Reading a minibinder interface on a carrier domain

The surface this binder covers is mostly helical, a patch of nonpolar side chains bordered by acidic ones. It belongs to a carrier domain-containing protein from Gammaproteobacteria, and the binder is a 92-residue miniprotein with three helices. All structures and outcomes here come from prediction, not from measurement.

Target sequence: MSTVFTIIQQALREVMENDTLEIDENTDFDNDLDLDSVMFVQFLLTLEDKIDGLLFDPDQINMDAFTTVASLIGWLEANVLEVRHVS

Starting binder: SEEAMRRGVEGLRVILEAIRAAPEEGRRHLLEAGAEVARRMRERGEEEEEEEEIEGESEEERRERRRRRKWMRMMPELAEMGAFILEAIANQ

Backbone model:
């Protein structure tokens, strides 16, 4: 289980206001979590706050990256710098 | 469509840049304004959200179709949210 996974879980819990939300790497953002457009924006901003140096570029964001938690982890690790969390 | 996608991407850029630049209290106001815009758009489109089951469709195919639909719906919402934020900034 990666540090990025823990950060994603924490961000989702904050955005969805559900401290007991349980996810795994196969969790589907659209079919299992039902994020709306506002929650999606909040999720991106929350990840930027938790991962030092992360700035999402909308031109590089796509549906494939945000399919499952695993796909997002892979995308972040491949396309976005070092993963670090700072409060 | 490609045009809807492009407008959504630009809207998202406007939203992210505006919120990143805003003080924390201002961020909440921008998000609340965006949420109202998105809510109004969903109310206007409710009749179009119903989709019938497709005969012979696998569970994986159904999930992919639903995902594409939700992404395509989100793009106009992001575009309108971004446009609203640009207008609000221009009025400052």
């Amino acid at each position: 289980m990666s540090t990025v996974f823990t950060i994603i879980q924490q961000a989702l819990r904050e955005v969805m206001e559900n401290d007991t939300l349980e996810i795994d790497e196969n969790t589907d953002f659209d079919n299992d979590l039902d994020l709306d457009s506002v929650m999606f924006v909040q999720f991106l901003l929350t990840l930027e706050d938790k991962i030092d140096g992360l700035l999402f570029d909308p031109d590089q964001i796509n549906m494939d990256a945000f399919t499952t938690v695993a796909s997002l982890i892979g995308w972040l690790e491949a396309n976005v710098l070092e993963v670090r969390h700072v409060s | 469509s490609e045009e809807a996608m492009r407008r959504g991407v630009e809207g998202l850029r406007v939203i992210l840049e505006a919120i990143r630049a805003a003080p924390e209290e201002g961020r909440r106001h921008l998000l609340e304004a965006g949420a109202e815009v998105a809510r109004r758009m969903r109310e206007r489109g409710e009749e179009e959200e119903e989709e019938e089951e497709i005969e012979g469709e696998s569970e994986e195919e159904r999930r992919e179709r639903r995902r594409r639909r939700k992404w395509m719906r989100m793009m106009p919402e992001l575009a309108e949210m971004g446009a609203f934020i640009l207008e609000a900034i221009a009025n400052q």

Each variant mutates the parent, meaning the best binder so far, and is compared with it. Residues belong to the binder unless marked as the target's.

What does R67K+E77L do, when Arg67 forms a salt bridge with target Asp28 and lies against target Asp30, Met63 and Thr67, while Glu77 hydrogen-bonds to target Ser37? The variant is expected to be a weaker binder. Lys67 keeps target Met63 but pairs with target Asp64 instead, and Leu77 touches the serine without a hydrogen bond. Either lost polar link could be responsible.

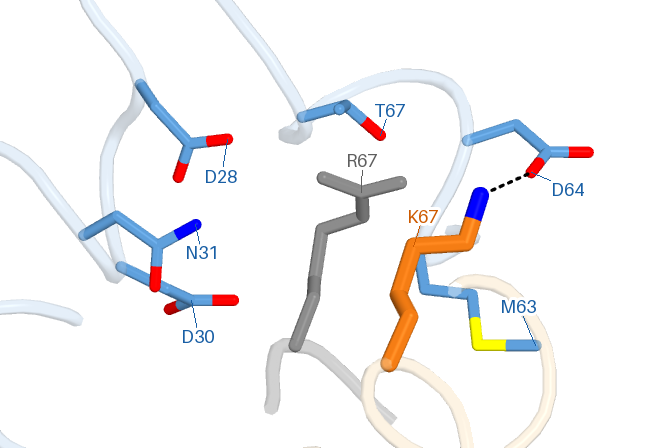
R67K near target Asp28, Met63 and Asp64, with the old side chain gray, the new one orange and target residues blue. Only one of the repeated predictions is pictured each time, with dashes for its possible hydrogen bonds; some don't hold up in repeat predictions, and the text doesn't count them.

Val9 rests on target Pro58 and Asp59, Met74 on target Ser37 and Phe40, and Trp71 on target Phe40, Asn62, Met63 and Phe66, with a hydrogen bond to target Asp30. How does V9R+W71I+M74W fare? Predicted binding is about the same. Ile71 retains only target Met63, but Trp74 adds target Asp36 and Arg9 hydrogen-bonds to the target backbone at Pro58 and Ile61. Gains may offset losses.

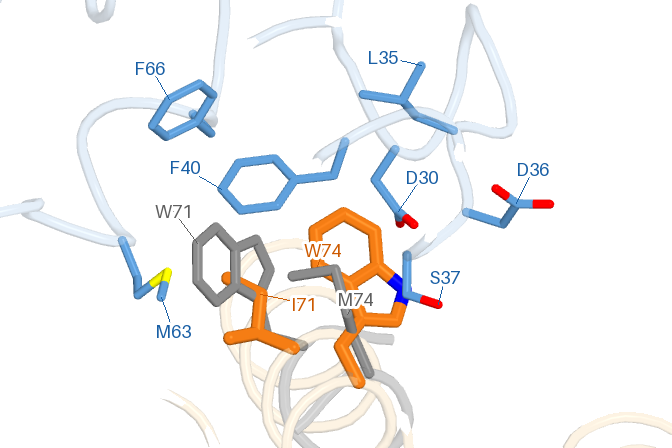
W71I and M74W with target Asp36, Ser37, Phe40, Met63 and Phe66.

On helix 2, Gly34 grazes target Val38, and Ala38 grazes target Ser37 and Val38. What follows from G34A+A38L? A stronger binder is expected, and it becomes the parent. Leu38 settles against target Asp36 and Val38, Met81 gains contact with target Ser37, and Ala34 remains marginal. Leucine plausibly fills spare room, though alanine may also steady the helix.

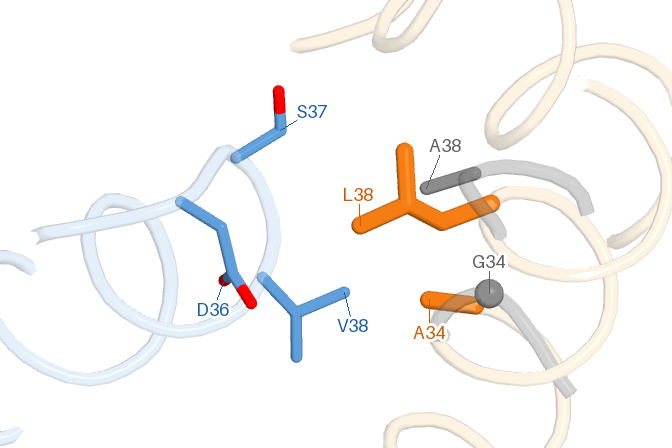
A38L and G34A beside target Asp36, Ser37 and Val38.

What about L12I+K70R, where Leu12 sits on target Leu44 and Pro58, and Lys70 hydrogen-bonds to the backbone of target Asp30? This pair is expected to make a weaker binder. Ile12 loses target Leu44, and Arg70 trades the backbone bond for a salt bridge with target Asp34. Arg27 also loses its bridge to target Asp49. Isoleucine branches nearer the backbone and may fit less well, but its effect is not isolated.

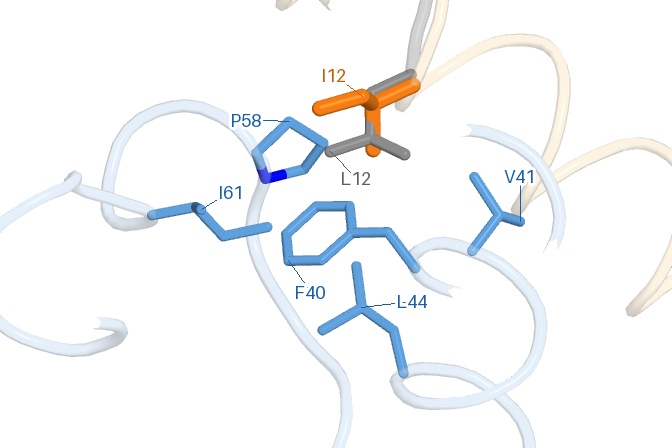
L12I among target Phe40, Val41, Leu44 and Pro58.

Does V9A+F84H matter, with Val9 on target Pro58 and Asp59 and Phe84 lacking any lasting target contact? The variant is expected to bind much like the parent. Ala9 gives up the aspartate but still meets the proline, which may be enough.

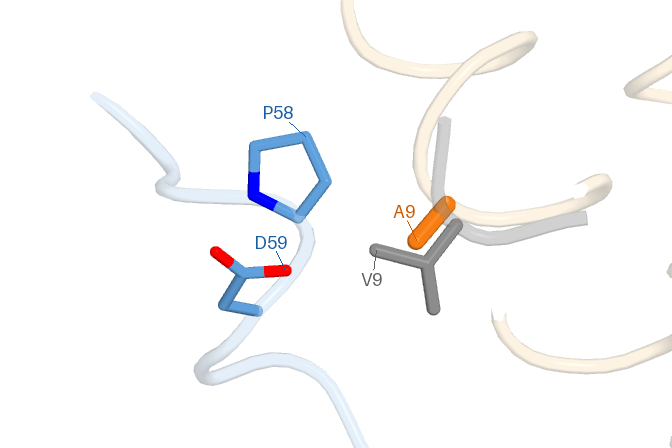
V9A next to target Pro58 and Asp59.

Neither His29 nor Ala83 consistently touches the target, so what does H29E+A83K bring? Predicted binding holds level. The new charges also make no steady target contact, which probably explains the result, and Arg66 loses a hydrogen bond to target Asn31 at no evident cost.

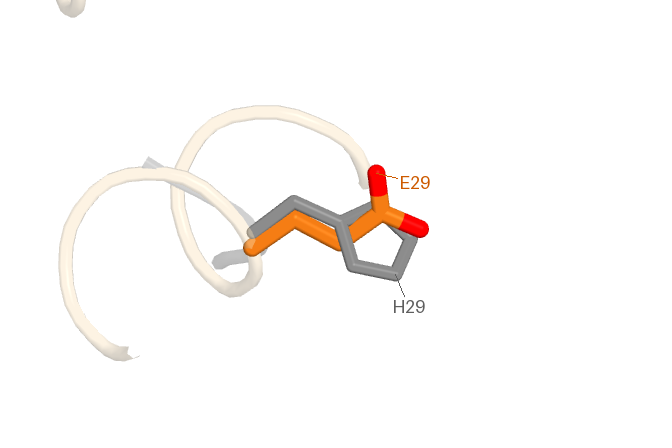
H29E, with no target residue near enough to draw.

How does R7E+V9A compare, reversing a charge away from the interface and again shortening the valine on target Pro58 and Asp59? No real change in binding is expected. Glu7 finds no partner and Ala9 keeps the proline, further suggesting that position 9 tolerates a small side chain.

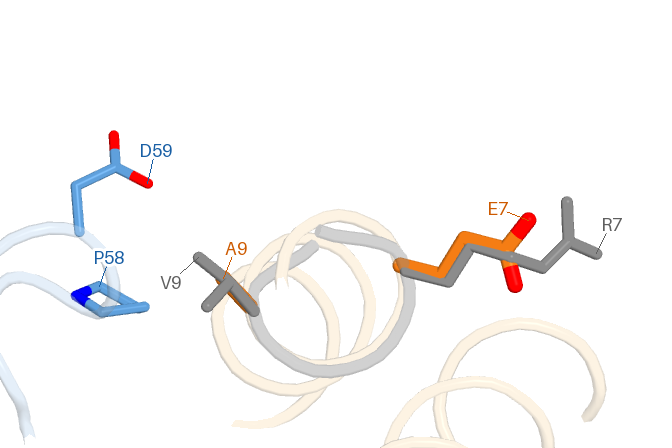
V9A and R7E, shown with target Pro58 and Asp59.

What happens with R67Y+E77S, which replaces the arginine bridging to target Asp28 and the glutamate bonded to target Ser37? The expectation is a weaker binder. Tyr67 hydrogen-bonds to target Asp28 and the backbone of target Thr67 but leaves target Met63, while Ser77 hardly reaches the target's serine. Arg63 also lets go of target Asn31 and Asp32. New salt bridges from Arg42 and Lys70 apparently do not compensate.

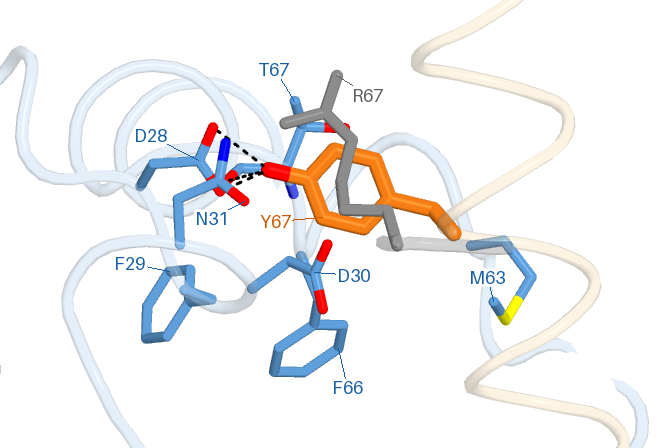
R67Y with target Asp28, Asp30, Met63 and Thr67.

Leu16 lies against target Leu45, Leu31 against target Gln42, and Met81 against target Ser37 and Val38. Where does L16R+L31N+M81A lead? It is expected to be a far weaker binder. No reliable bound arrangement emerges, so the new contacts are unknown. Making nonpolar contact residues charged, polar or short probably removes too much packing at once.

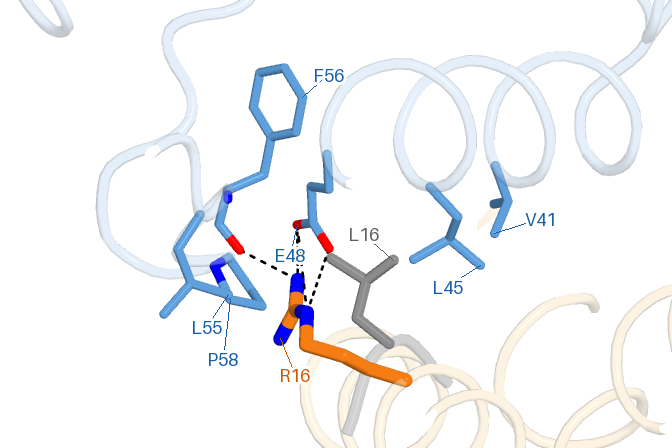
L16R with target Val41, Leu45, Glu48 and Leu55.

Arg13 bridges to target Asp57 and Asp59 and touches target Pro58, while Met74 covers target Ser37 and Phe40. What is the effect of R13K+M74F? The result is expected to be a weaker binder. Lys13 loses target Asp57, and although Phe74 adds target Asp36, Trp71 loses target Phe66. Arginine's broad charged tip may span the aspartates better than lysine, or the new ring may disturb its neighbor.

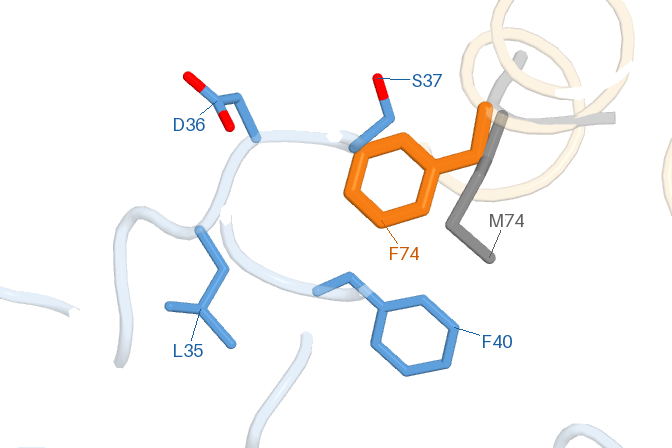
M74F beside target Asp36, Ser37 and Phe40.

What of R63E+R66F+R67I, given that Arg63 pairs with target Asp28 and Asp32, Arg66 bonds to target Asn31, and Arg67 also pairs with target Asp28? Binding is predicted to weaken. Glu63 has no stable contact, Phe66 and Ile67 only brush the target, and Trp71 loses target Ile61 and Asn62. Removing so much positive charge likely suits this acidic edge poorly.

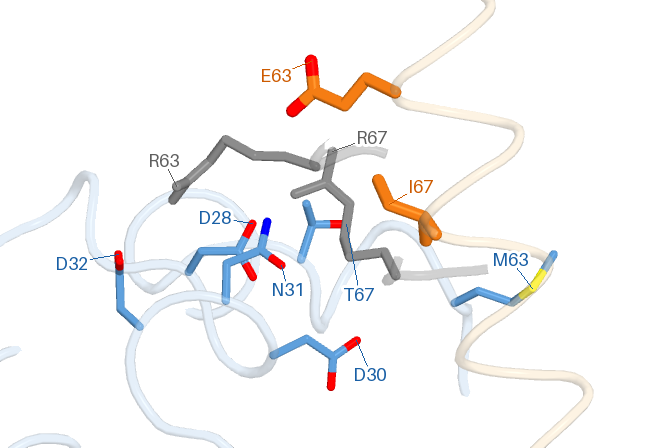
R67I and R63E near target Asp28, Asn31, Asp32 and Thr67.

Glu17 in helix 1, Glu47 in a loop and Pro76 in helix 3 make no persistent target contact. What does E17T+E47N+P76R do? This variant is expected to be a stronger binder and is carried forward as the parent. Contacts do not explain it: the new residues make no steady ones, and Arg63 loses target Asp28 and Asn31. Removing a helical proline, or reducing negative charge near an acidic target, might help.

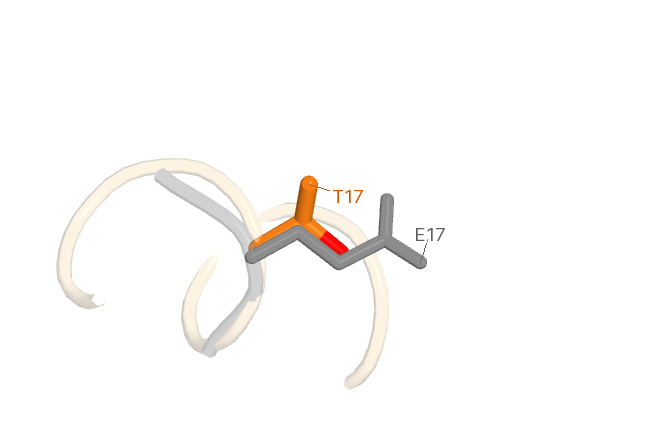
E17T, with no target residue within drawing distance.

With Leu16 on target Leu45 and Arg68 on target Met63, how does L16D+R68A turn out? A far weaker binder is expected. Both new residues keep those neighbors, but Asp16 puts a negative charge beside target Glu48. Arg13 loses target Asp57, and Arg20 loses target Leu55. Repulsion, together with a carboxylate against a leucine, is the likeliest cause.

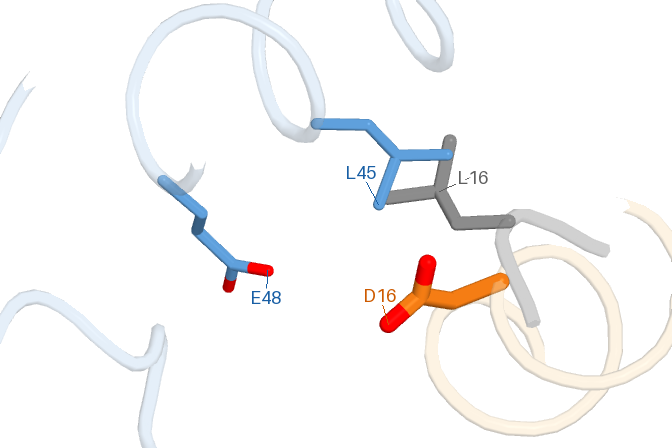
L16D near target Leu45 and Glu48, with the old binder overlaid on the new pose.

Ile15 touches target Val41, and Glu77 still bonds to target Ser37. Does I15M+E77G shift the balance? Expected binding stays about where it was. Met15 keeps the valine, and while Gly77 scarcely meets the serine, Met74 gains a backbone hydrogen bond with it. Glu77's bond thus looks dispensable here, which tentatively points to Arg67 in the earlier variants that changed both.

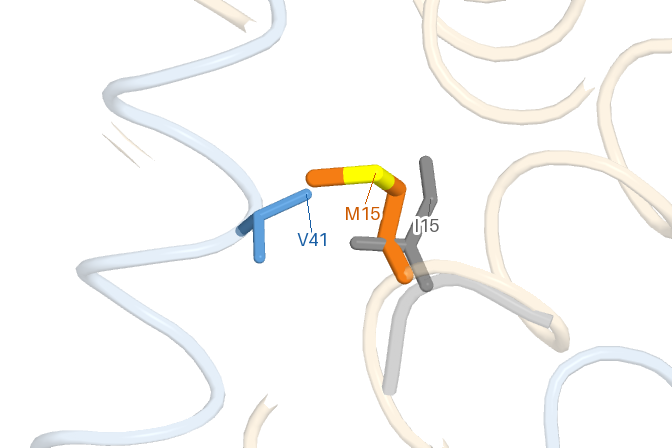
I15M against target Val41.

What comes of L12M+L38F, when Leu12 contacts target Leu44 and Pro58, and Leu38 contacts target Asp36 and Val38? It is expected to give a weaker binder. Met12 loses target Leu44 and Phe38 loses target Val38. Both replacements remain nonpolar, so shape probably matters at one or both sites.

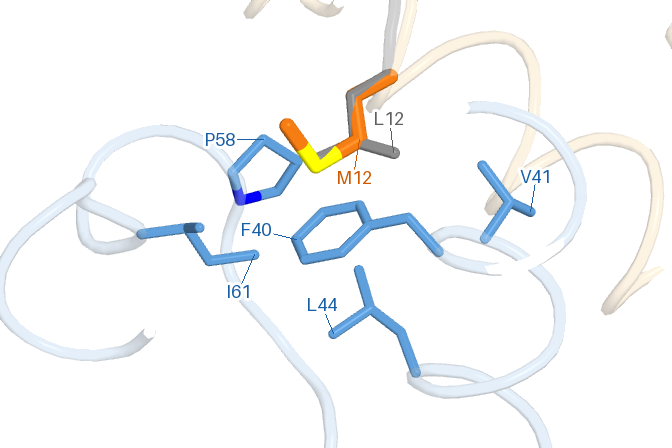
L12M among target Phe40, Val41, Leu44 and Pro58.

Arg20 bridges to target Glu48, leans on target Leu55 and bonds to the backbone of target Phe56. How does V9M+L16V+R20P perform, changing it along with the valine on target Pro58 and the leucine on target Leu45? The prediction is a far weaker binder. Pro20 touches only target Leu45, Val16 leaves that residue, and Met9 shifts to target Ile61. Besides erasing the arginine's links, proline may distort helix 1.

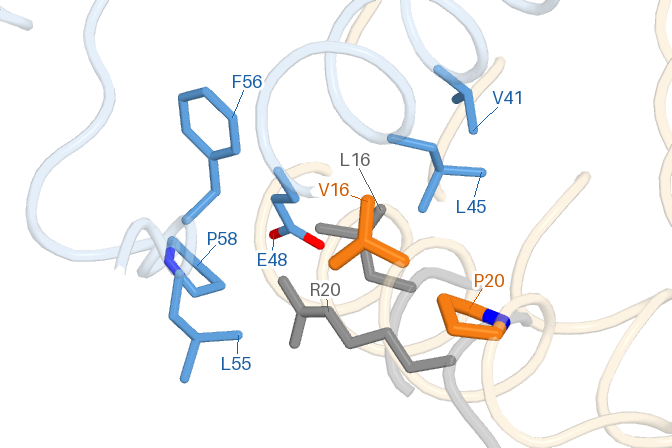
R20P and L16V with target Leu45, Glu48, Leu55 and Phe56.

Arg13 spans target Asp57 and Asp59 while resting on target Pro58, and Trp71 now lies against target Phe40, Ile61, Asn62, Met63 and Phe66. What does R13V+W71N yield? A weaker binder is expected. Val13 keeps the proline but forms neither salt bridge, and Asn71 only skims target Asp30 and Met63. Arg67 and Arg68 lose target Met63, although Met75 gains it. The missing charge, the missing aromatic surface or both could account for the decline.

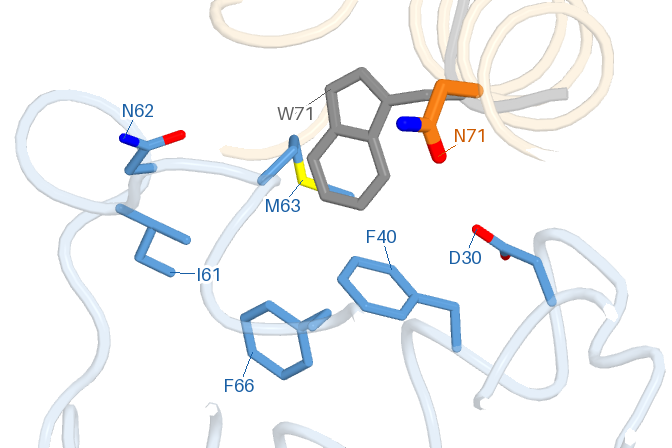
W71N with target Asp30, Phe40, Ile61, Asn62, Met63 and Phe66.

How does V9L+I15W fare, enlarging the valine on target Pro58 and Asp59 and the isoleucine on target Val41? This variant is expected to be a much weaker binder. Leu9 keeps only the proline, and Trp15 holds no regular contact. Since position 9 has accepted other sizes, an oversized tryptophan is the likelier cause, though it is not tested alone.

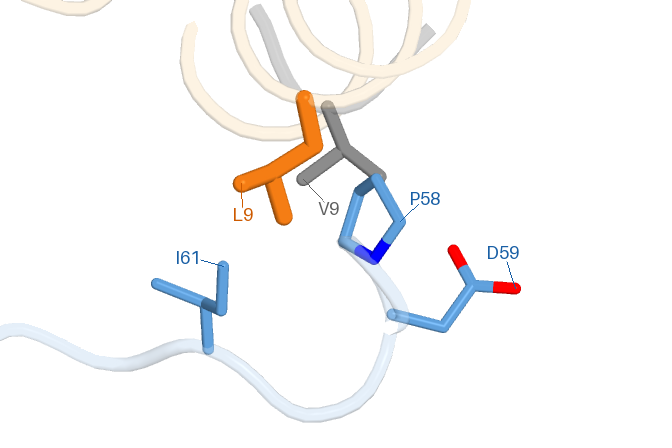
V9L beside target Pro58, Asp59 and Ile61.

The best design overall carries G34A+A38L and E17T+E47N+P76R. It is expected to be a far stronger binder than the starting design, and its interface is predicted with confidence.

Final binder: SEEAMRRGVEGLRVILTAIRAAPEEGRRHLLEAAAEVLRRMRERGENEEEEEEIEGESEEERRERRRRRKWMRMMRELAEMGAFILEAIANQ

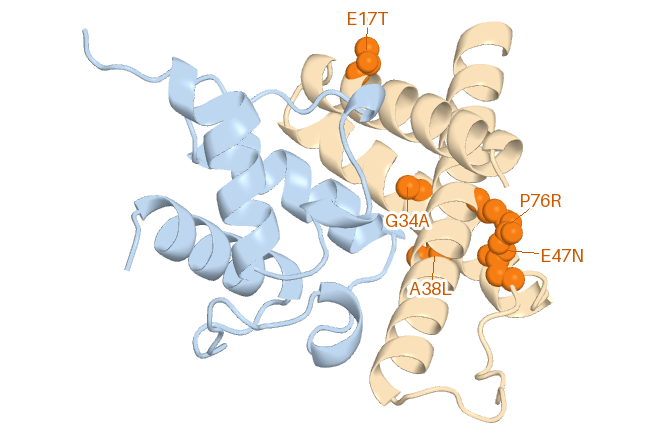
The whole final complex, with the target pale blue, the binder pale orange and the side chains that differ from the start as orange spheres.

What, then, does this target want from a binder? The predictions favor a nonpolar face on helix 1, with Leu12 on target Leu44 and Pro58, Leu16 and Ile19 on target Leu45, and isoleucine or methionine at position 15 on target Val41. Alongside it they favor arginines reaching the acidic border, Arg13 to target Asp57 and Asp59 and Arg20 to target Glu48. Leu38 and Met81 cover target Val38, while Trp71 and Met74 supply bulk over target Phe40. Arginine also appears preferred at position 67, whereas positions 9 and 77 can accept smaller residues.

The predictions argue against a charged or shorter side chain at position 16, proline at 20, tryptophan at 15, even similar nonpolar replacements for Leu12, and stripping positive charge from the part of helix 3 that faces the target's aspartates. Every variant combines mutations, so each of these single-position preferences remains an inference.